Shaping a nanobody against a BppU N-terminal domain

The target is a BppU N-terminal domain-containing protein from Betaproteobacteria, possibly just one domain of it: MTTKAAAIIVSSQSNAANGTTRGTIDLRSADYGAHISMTITNGSTGPTDQCEGRVLVAYNDGATPAAAGAGADWKTIFVFSGGVDANAVTEMPFNVDAAIQHLEVEFTGNTGQAVTVEAVMTTLSA

The starting binder is a 113-residue nanobody: DVQLVESGGGLVQPGGSLRLSCAASESLSDIPGMAWYRQGPGEQRELVAVITLLDHTWYADSVKGRFTISRDNAKNMVYLLMSNLRPEDTAVYYCNRPNGEPWGQGTQVTVSS

Structure prediction before any mutation:
Amino acid sequence: MTTKAAAIIVSSQSNAANGTTRGTIDLRSADYGAHISMTITNGSTGPTDQCEGRVLVAYNDGATPAAAGAGADWKTIFVFSGGVDANAVTEMPFNVDAAIQHLEVEFTGNTGQAVTVEAVMTTLSA
Amino acid sequence: DVQLVESGGGLVQPGGSLRLSCAASESLSDIPGMAWYRQGPGEQRELVAVITLLDHTWYADSVKGRFTISRDNAKNMVYLLMSNLRPEDTAVYYCNRPNGEPWGQGTQVTVSS
């Protein structure tokens, strides 16, 4: 009857110090919206400057919007911080509605140390 | 540096309601996400509710259906409407950017007969 579908926006991976990790997902067929879970995991030595996770959305119908910084109609709707504490795990969930057409998660800002980042989505469809 | 001031806490009977307020020193239109946390006696601070710039929300299971987070960007306010309060909701409540620092003083909510 109801089918849960998992989607990876950003697979669990390292974001290097001074690096940026992005993932984009097409939500045009998400019938009932989605639940998003984002995670920043600091290593045994915390970063000097913290990693931040950013969620951007686009509402254009049709072609996939260009990446951020290429003139796309991306709007940042959420920012959260991973902190600098050793071994800290920051999980930040929220739900999005079915009106969103495209979503991007960006992890950036950590210096001194890499951190592990991940963003996943769960949708429900009939 | 954004300053956030929580208010609206108090003593309330089980089943009662309170509306917490969070006043920001800067425009909330520049702060895409806001959250409420709470910390009970001897416990770690826990995330209670999240709201995005476009009013997408999330609630911890323990408060889902009873609490409502909202934001009024024109007034630079974030609110937590708490209904059907229970003794286990007793805590100091904080608003902040999600996992941001520094933390304010919070506002005490006590649910007791």

Every structure and binding effect described here is computed, and none is a laboratory measurement. Residues are numbered sequentially along each chain, not by an antibody scheme.

The nanobody sits across two largely strand-forming stretches of the target, Lys75 to Ser81 and Thr90 to Ile100. Its CDR1 touches the first, while CDR2 and CDR3 each span both. Each design edits the baseline, the best binder so far, which begins as this sequence.

1. The binder's Pro32, in CDR1, rests on the target strand from Thr76 to Val79. What is the predicted binding consequence of P32G? Result: Reduced binding is predicted, and the baseline stays. Gly32 makes a backbone hydrogen bond with the target's Val79 but loses the packing. Proline's ring probably supplies both surface contact and stiffness.

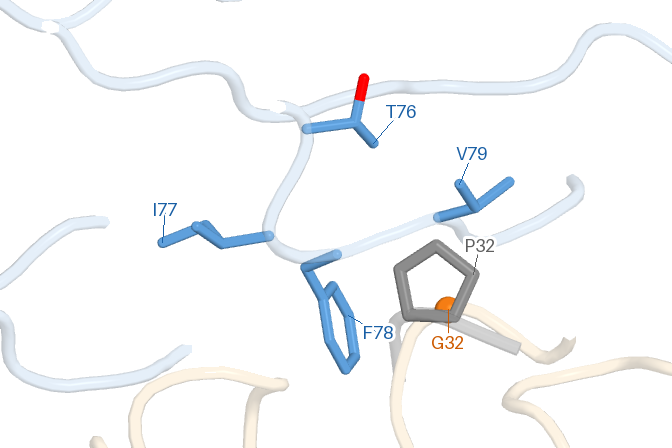
P32G beside the target's Thr76 to Val79, with the old side chain gray, the new one orange and target residues blue. Each close-up shows one of several predicted models, with close polar atoms joined by dashes; the text counts only contacts that most of the models share.

2. In CDR3, the binder's Pro98 nestles against the target's Phe78, Phe80 and Met92, and its backbone hydrogen-bonds with that of Ser81. Does P98L sacrifice predicted binding strength? Result: Yes, a great deal in the model, so Pro98 stays. The variant has no reliable placement on the target. Leucine is also hydrophobic, so the trouble may lie in its longer reach or a looser loop.

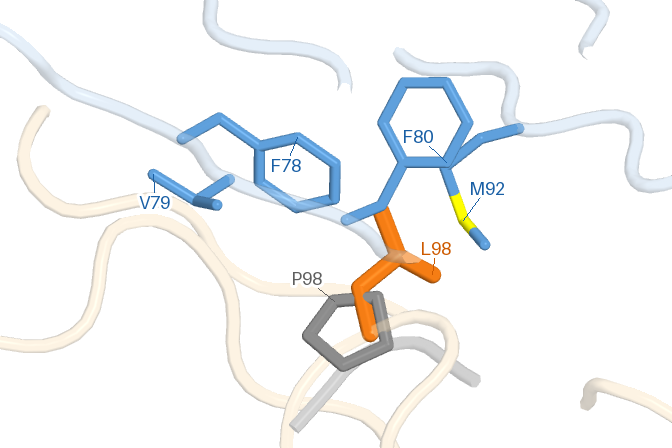
P98L laid onto the baseline pose, with the target's Phe78, Phe80 and Met92.

3. In CDR2, the binder's Val50 touches the target's Phe78, while its Leu53 lies against Lys75 and Ile77 and shares a backbone hydrogen bond with Ile77. Is V50L with L53T an upgrade or a downgrade? Result: A predicted downgrade, and neither edit is kept. Leu50 adds contact with the target's Met92 and Pro93, while Thr53 retains only the backbone bond. The binder's Pro32 trades packing on Ile77 for a backbone bond with Val79. Lost hydrophobic cover may outweigh the gains, though the edits cannot be judged separately.

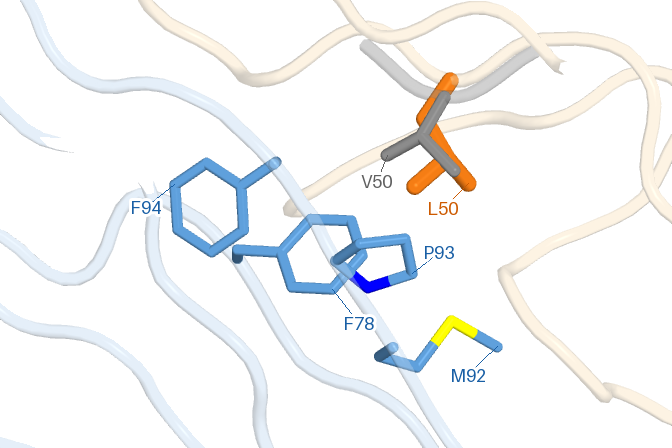
V50L with the target's Phe78, Met92, Pro93 and Phe94.

4. The binder's Leu54, in CDR2, leans on the target's Tyr59 and Ile77. What does L54F do to the interaction? Result: It is predicted to loosen it greatly, leaving the baseline unchanged. No dependable arrangement of the complex emerges. A flat, rigid ring may fit poorly where a branched aliphatic side chain sits.

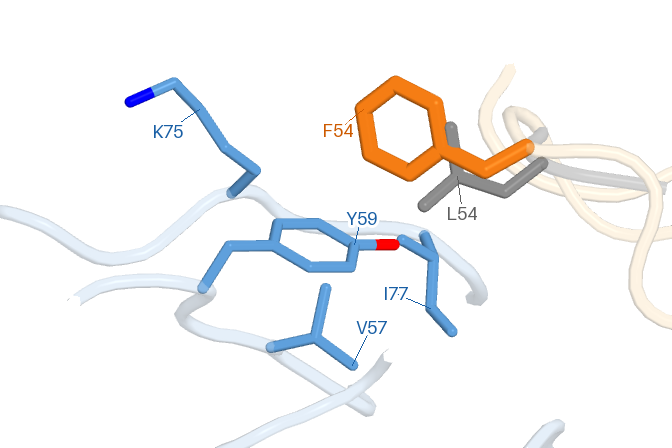
L54F with the target's Val57, Tyr59, Lys75 and Ile77.

5. L53G removes the binder side chain that covers the target's Lys75 and Ile77. What would you predict for target engagement? Result: Probably much weaker engagement, so Leu53 remains. The model cannot settle on a binding position. Glycine could still form the backbone bond to Ile77, but it offers no side-chain packing and may make the loop too flexible.

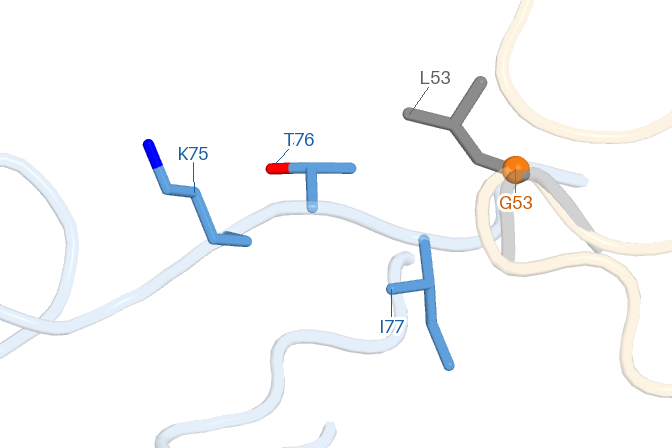
L53G with the target's Lys75, Thr76 and Ile77.

6. The binder's Gly33, in CDR1, only grazes the target's Ile77 and Phe78, and its Leu54 contacts Tyr59 and Ile77. If we make G33A and L54W, do we lose predicted affinity? Result: Yes, computed affinity falls sharply, and both edits are dropped. The docking becomes uncertain. Tryptophan may repeat phenylalanine's difficulty at position 54, but the added methyl at 33 could also contribute.

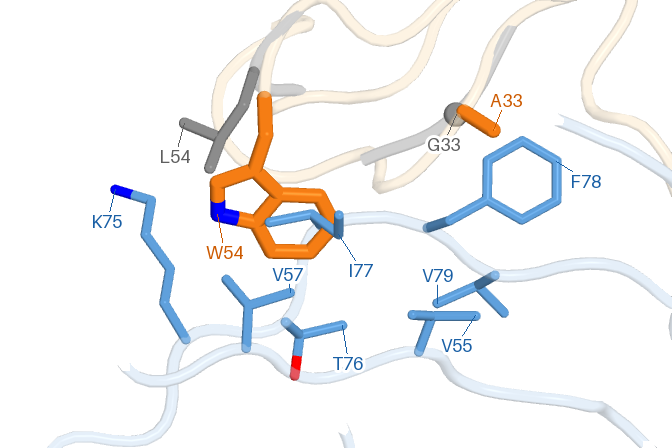
G33A and L54W laid onto the baseline pose, with the target's Val55, Val57 and Lys75 to Val79.

7. The binder's Val50 meets the target's Phe78, and its Thr57, also in CDR2, makes a backbone hydrogen bond to Asn95. How would you summarise the binding consequence of V50A with T57I? Result: Greatly reduced binding is predicted, and the baseline stands. There is no trustworthy pose to inspect. Alanine may leave a gap beside Phe78, or isoleucine may disturb the backbone at 57.

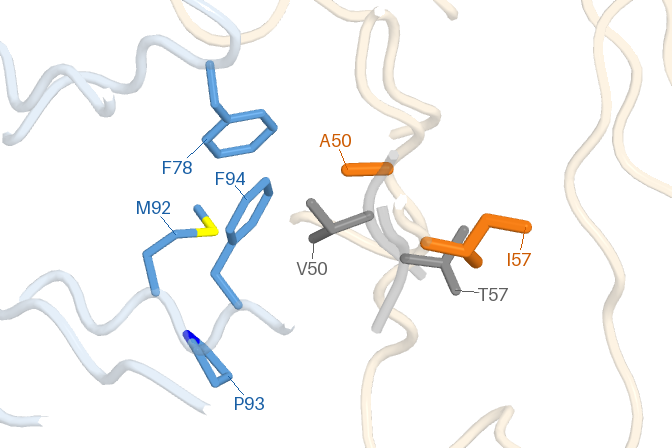
V50A and T57I with the target's Phe78, Met92, Pro93 and Phe94.

8. G33N puts a polar side chain where the binder's glycine skims the target's Ile77 and Phe78. Does it sacrifice predicted binding strength? Result: Yes, the modelled loss is large, and Gly33 is retained. The binder finds no convincing placement. This edit and the earlier alanine are both consistent with there being little room for a side chain here.

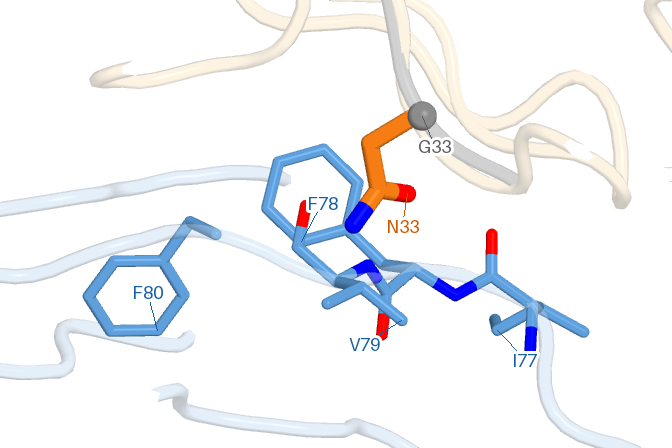
G33N laid onto the baseline pose, with the target's Ile77 to Phe80.

9. The binder's Trp58, in CDR2, lies on the target's Pro93 and Phe94. Is W58Y an upgrade or a downgrade? Result: A steep predicted downgrade, so Trp58 stays. The modelled complex is too uncertain to give contacts. Tyrosine is still aromatic, but its smaller ring may cover too little of this hydrophobic surface.

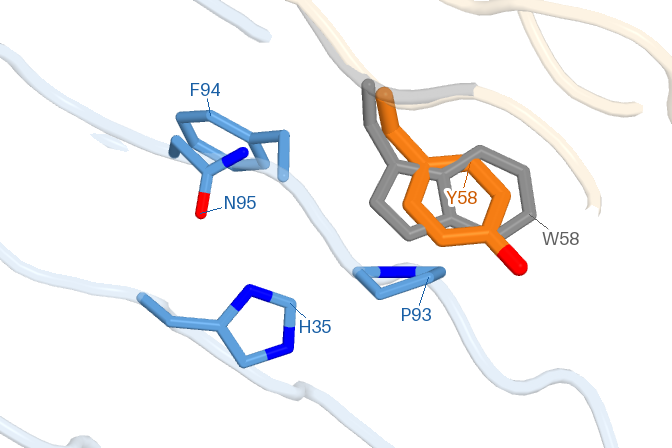
W58Y with the target's His35, Pro93, Phe94 and Asn95.

10. The binder's Thr52, in CDR2, touches the target's Ile77, Phe78 and Phe94, with its Val50 also on Phe78. What do V50L and T52I do to the interaction? Result: They are predicted to loosen it severely, and neither is adopted. No clear binding mode remains. The earlier design with Leu50 stayed docked, which casts suspicion on Ile52, although the two larger side chains may crowd the site only together.

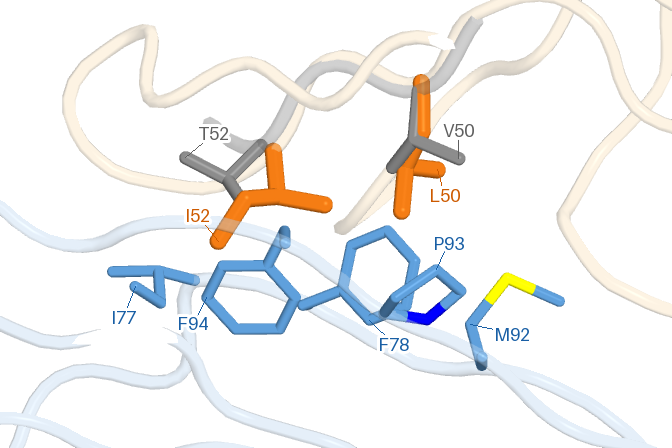
V50L and T52I laid onto the baseline pose, with the target's Ile77, Phe78 and Met92 to Phe94.

11. The binder's Ile51, in CDR2, only brushes the target's Phe78. What would you predict for engagement after I51L? Result: Probably stronger engagement, and this design becomes the baseline. Leu51 is just as marginal a contact. Elsewhere, the binder's Pro32 gains a backbone hydrogen bond with the target's Val79 and stops packing on Thr76 and Ile77. The loops may settle differently, but that bond also appeared in designs that fared worse, so the contacts do not fully explain the gain.

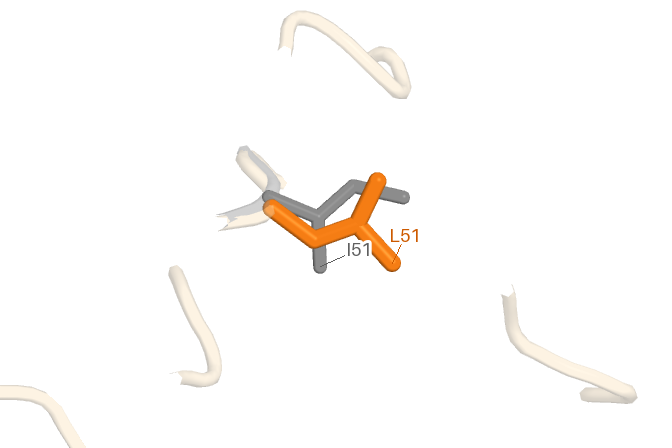
I51L, with no target residue close enough to be drawn.

12. T52S removes a methyl group from the binder threonine that meets the target's Ile77, Phe78 and Phe94. If we make it, do we lose predicted affinity? Result: No, we gain it in the model, and Ser52 joins Leu51 in the baseline. Serine keeps contact with Phe78 and Phe94 but leaves Ile77. The binder's His56 now reaches Phe94, while its Trp58 loses that contact and its Thr57 loses a backbone-to-backbone bond with Asn95. A smaller residue may ease a tight spot, which would also fit the outcome with Ile52.

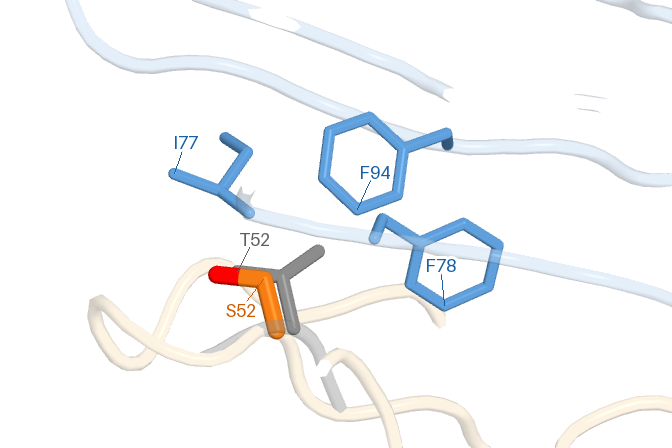
T52S with the target's Ile77, Phe78 and Phe94.

13. In this baseline, the binder's Leu54 rests on the target's Ile77 alone. What is the predicted binding consequence of L54G? Result: Much reduced binding is predicted, so Leu54 is kept. The binder adopts a different pose, in which Gly54 has no lasting contact with the target. Together with the aromatic variants, this suggests that the position needs a hydrophobic side chain of moderate size.

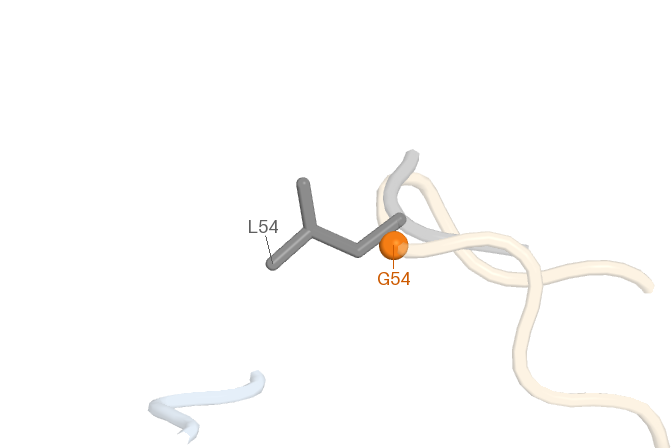
L54G with the two binders superimposed and no target residue close enough to be drawn.

14. The binder's Pro32 now sits against the target's Phe78 and Val79, with a backbone hydrogen bond to Val79. Does P32L sacrifice predicted binding strength? Result: Yes, modelled strength drops, and proline stays. Leu32 preserves all of these contacts and adds the target's Thr76, so lost contact is not the explanation. Since glycine also fares worse, proline's restraint on the backbone may be what counts.

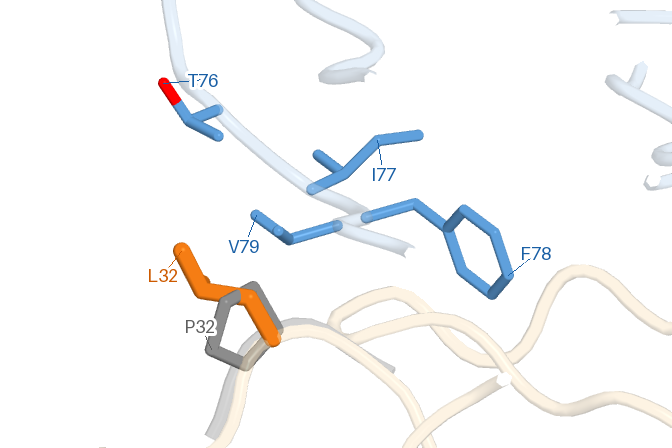
P32L with the target's Thr76 to Val79.

15. The binder's Leu51 hardly reaches the target's Phe78, whereas its Pro98 contacts Phe78, Phe80 and Met92 and bonds to the Ser81 backbone. Is L51F with P98A an upgrade or a downgrade? Result: A large predicted downgrade, and the baseline holds. Phe51 remains peripheral. Ala98 keeps Phe78 and the Ser81 bond but loses Phe80 and Met92, and the binder's Pro32 loses its bond with Val79. The underfilled hydrophobic patch is a plausible cause, though Phe51 may share the blame.

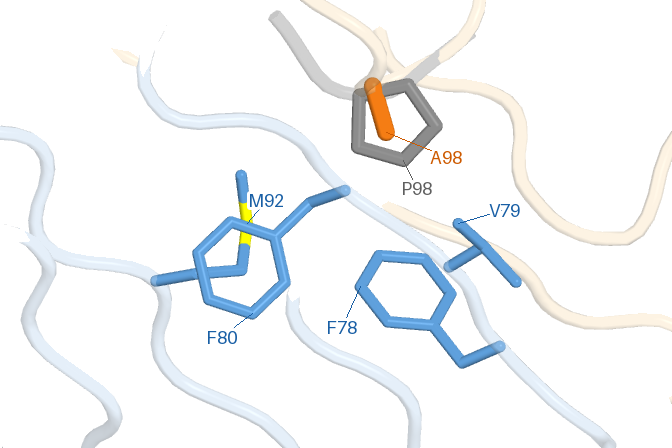
P98A with the target's Phe78, Val79, Phe80 and Met92.

16. The binder's His56, in CDR2, lies along the target's Phe94 to Asp97 and hydrogen-bonds to Asp97. Its Gly100, in CDR3, makes no consistent contact. What do H56F and G100Y do to the interaction? Result: They are predicted to tighten it, and both enter the baseline. Phe56 gives up the hydrogen bond but keeps the packing and adds the target's Ile77 and Ile100. The binder's Tyr100 hydrogen-bonds to the target's Glu52 and lies against Phe80 and Ser81, while its Trp58 gains contact with Asn95. Both rings probably bury more surface, but neither edit is tested alone.

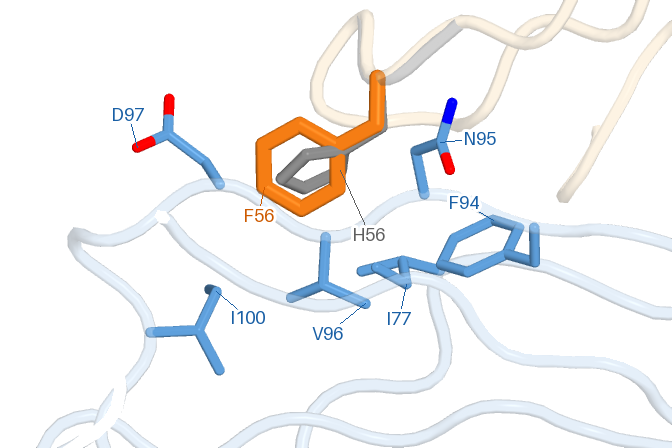
H56F with the target's Ile77, Phe94 to Asp97 and Ile100.

The best design carries I51L, T52S, H56F and G100Y, and is predicted to bind far better than the start, with a confidently modelled interface: DVQLVESGGGLVQPGGSLRLSCAASESLSDIPGMAWYRQGPGEQRELVAVLSLLDFTWYADSVKGRFTISRDNAKNMVYLLMSNLRPEDTAVYYCNRPNYEPWGQGTQVTVSS

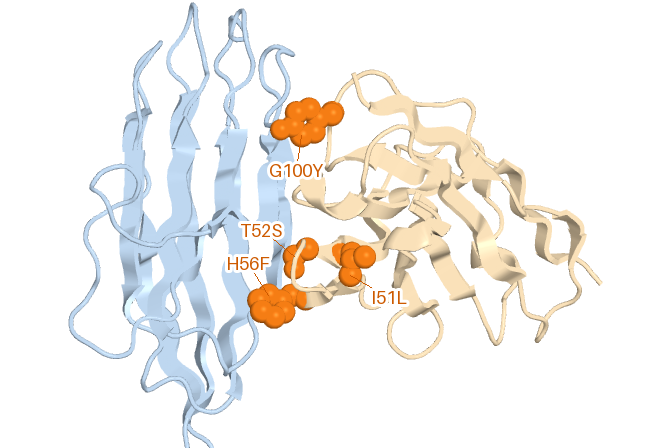
The final complex, with the target pale blue, the binder pale orange and the changed side chains as orange spheres.

The predictions favor a binder that covers the target's hydrophobic Ile77, Phe78, Phe80, Met92, Pro93 and Phe94 while hydrogen-bonding to the backbone at Ile77, Val79 and Ser81. On the binder, they favor prolines at 32 and 98, leucines at 53 and 54 against the target's Ile77, and tryptophan at 58 over Pro93. Near Phe78 and Phe94, they prefer compact binder residues: Gly33, Val50 and Ser52, with Leu51 just behind the interface. The binder's Thr57 and Asn99 add hydrogen bonds to the target's Asn95 and Thr90, respectively, though their individual worth is untested.

Added aromatic bulk is favored at binder positions 56 and 100, taken as a pair, where phenylalanine spreads across a hydrophobic patch and tyrosine reaches the target's Glu52. The predictions argue against replacing either proline, putting rings at 54, stripping 53 or 54 to glycine, shrinking 58, or adding bulk at 33 or 52.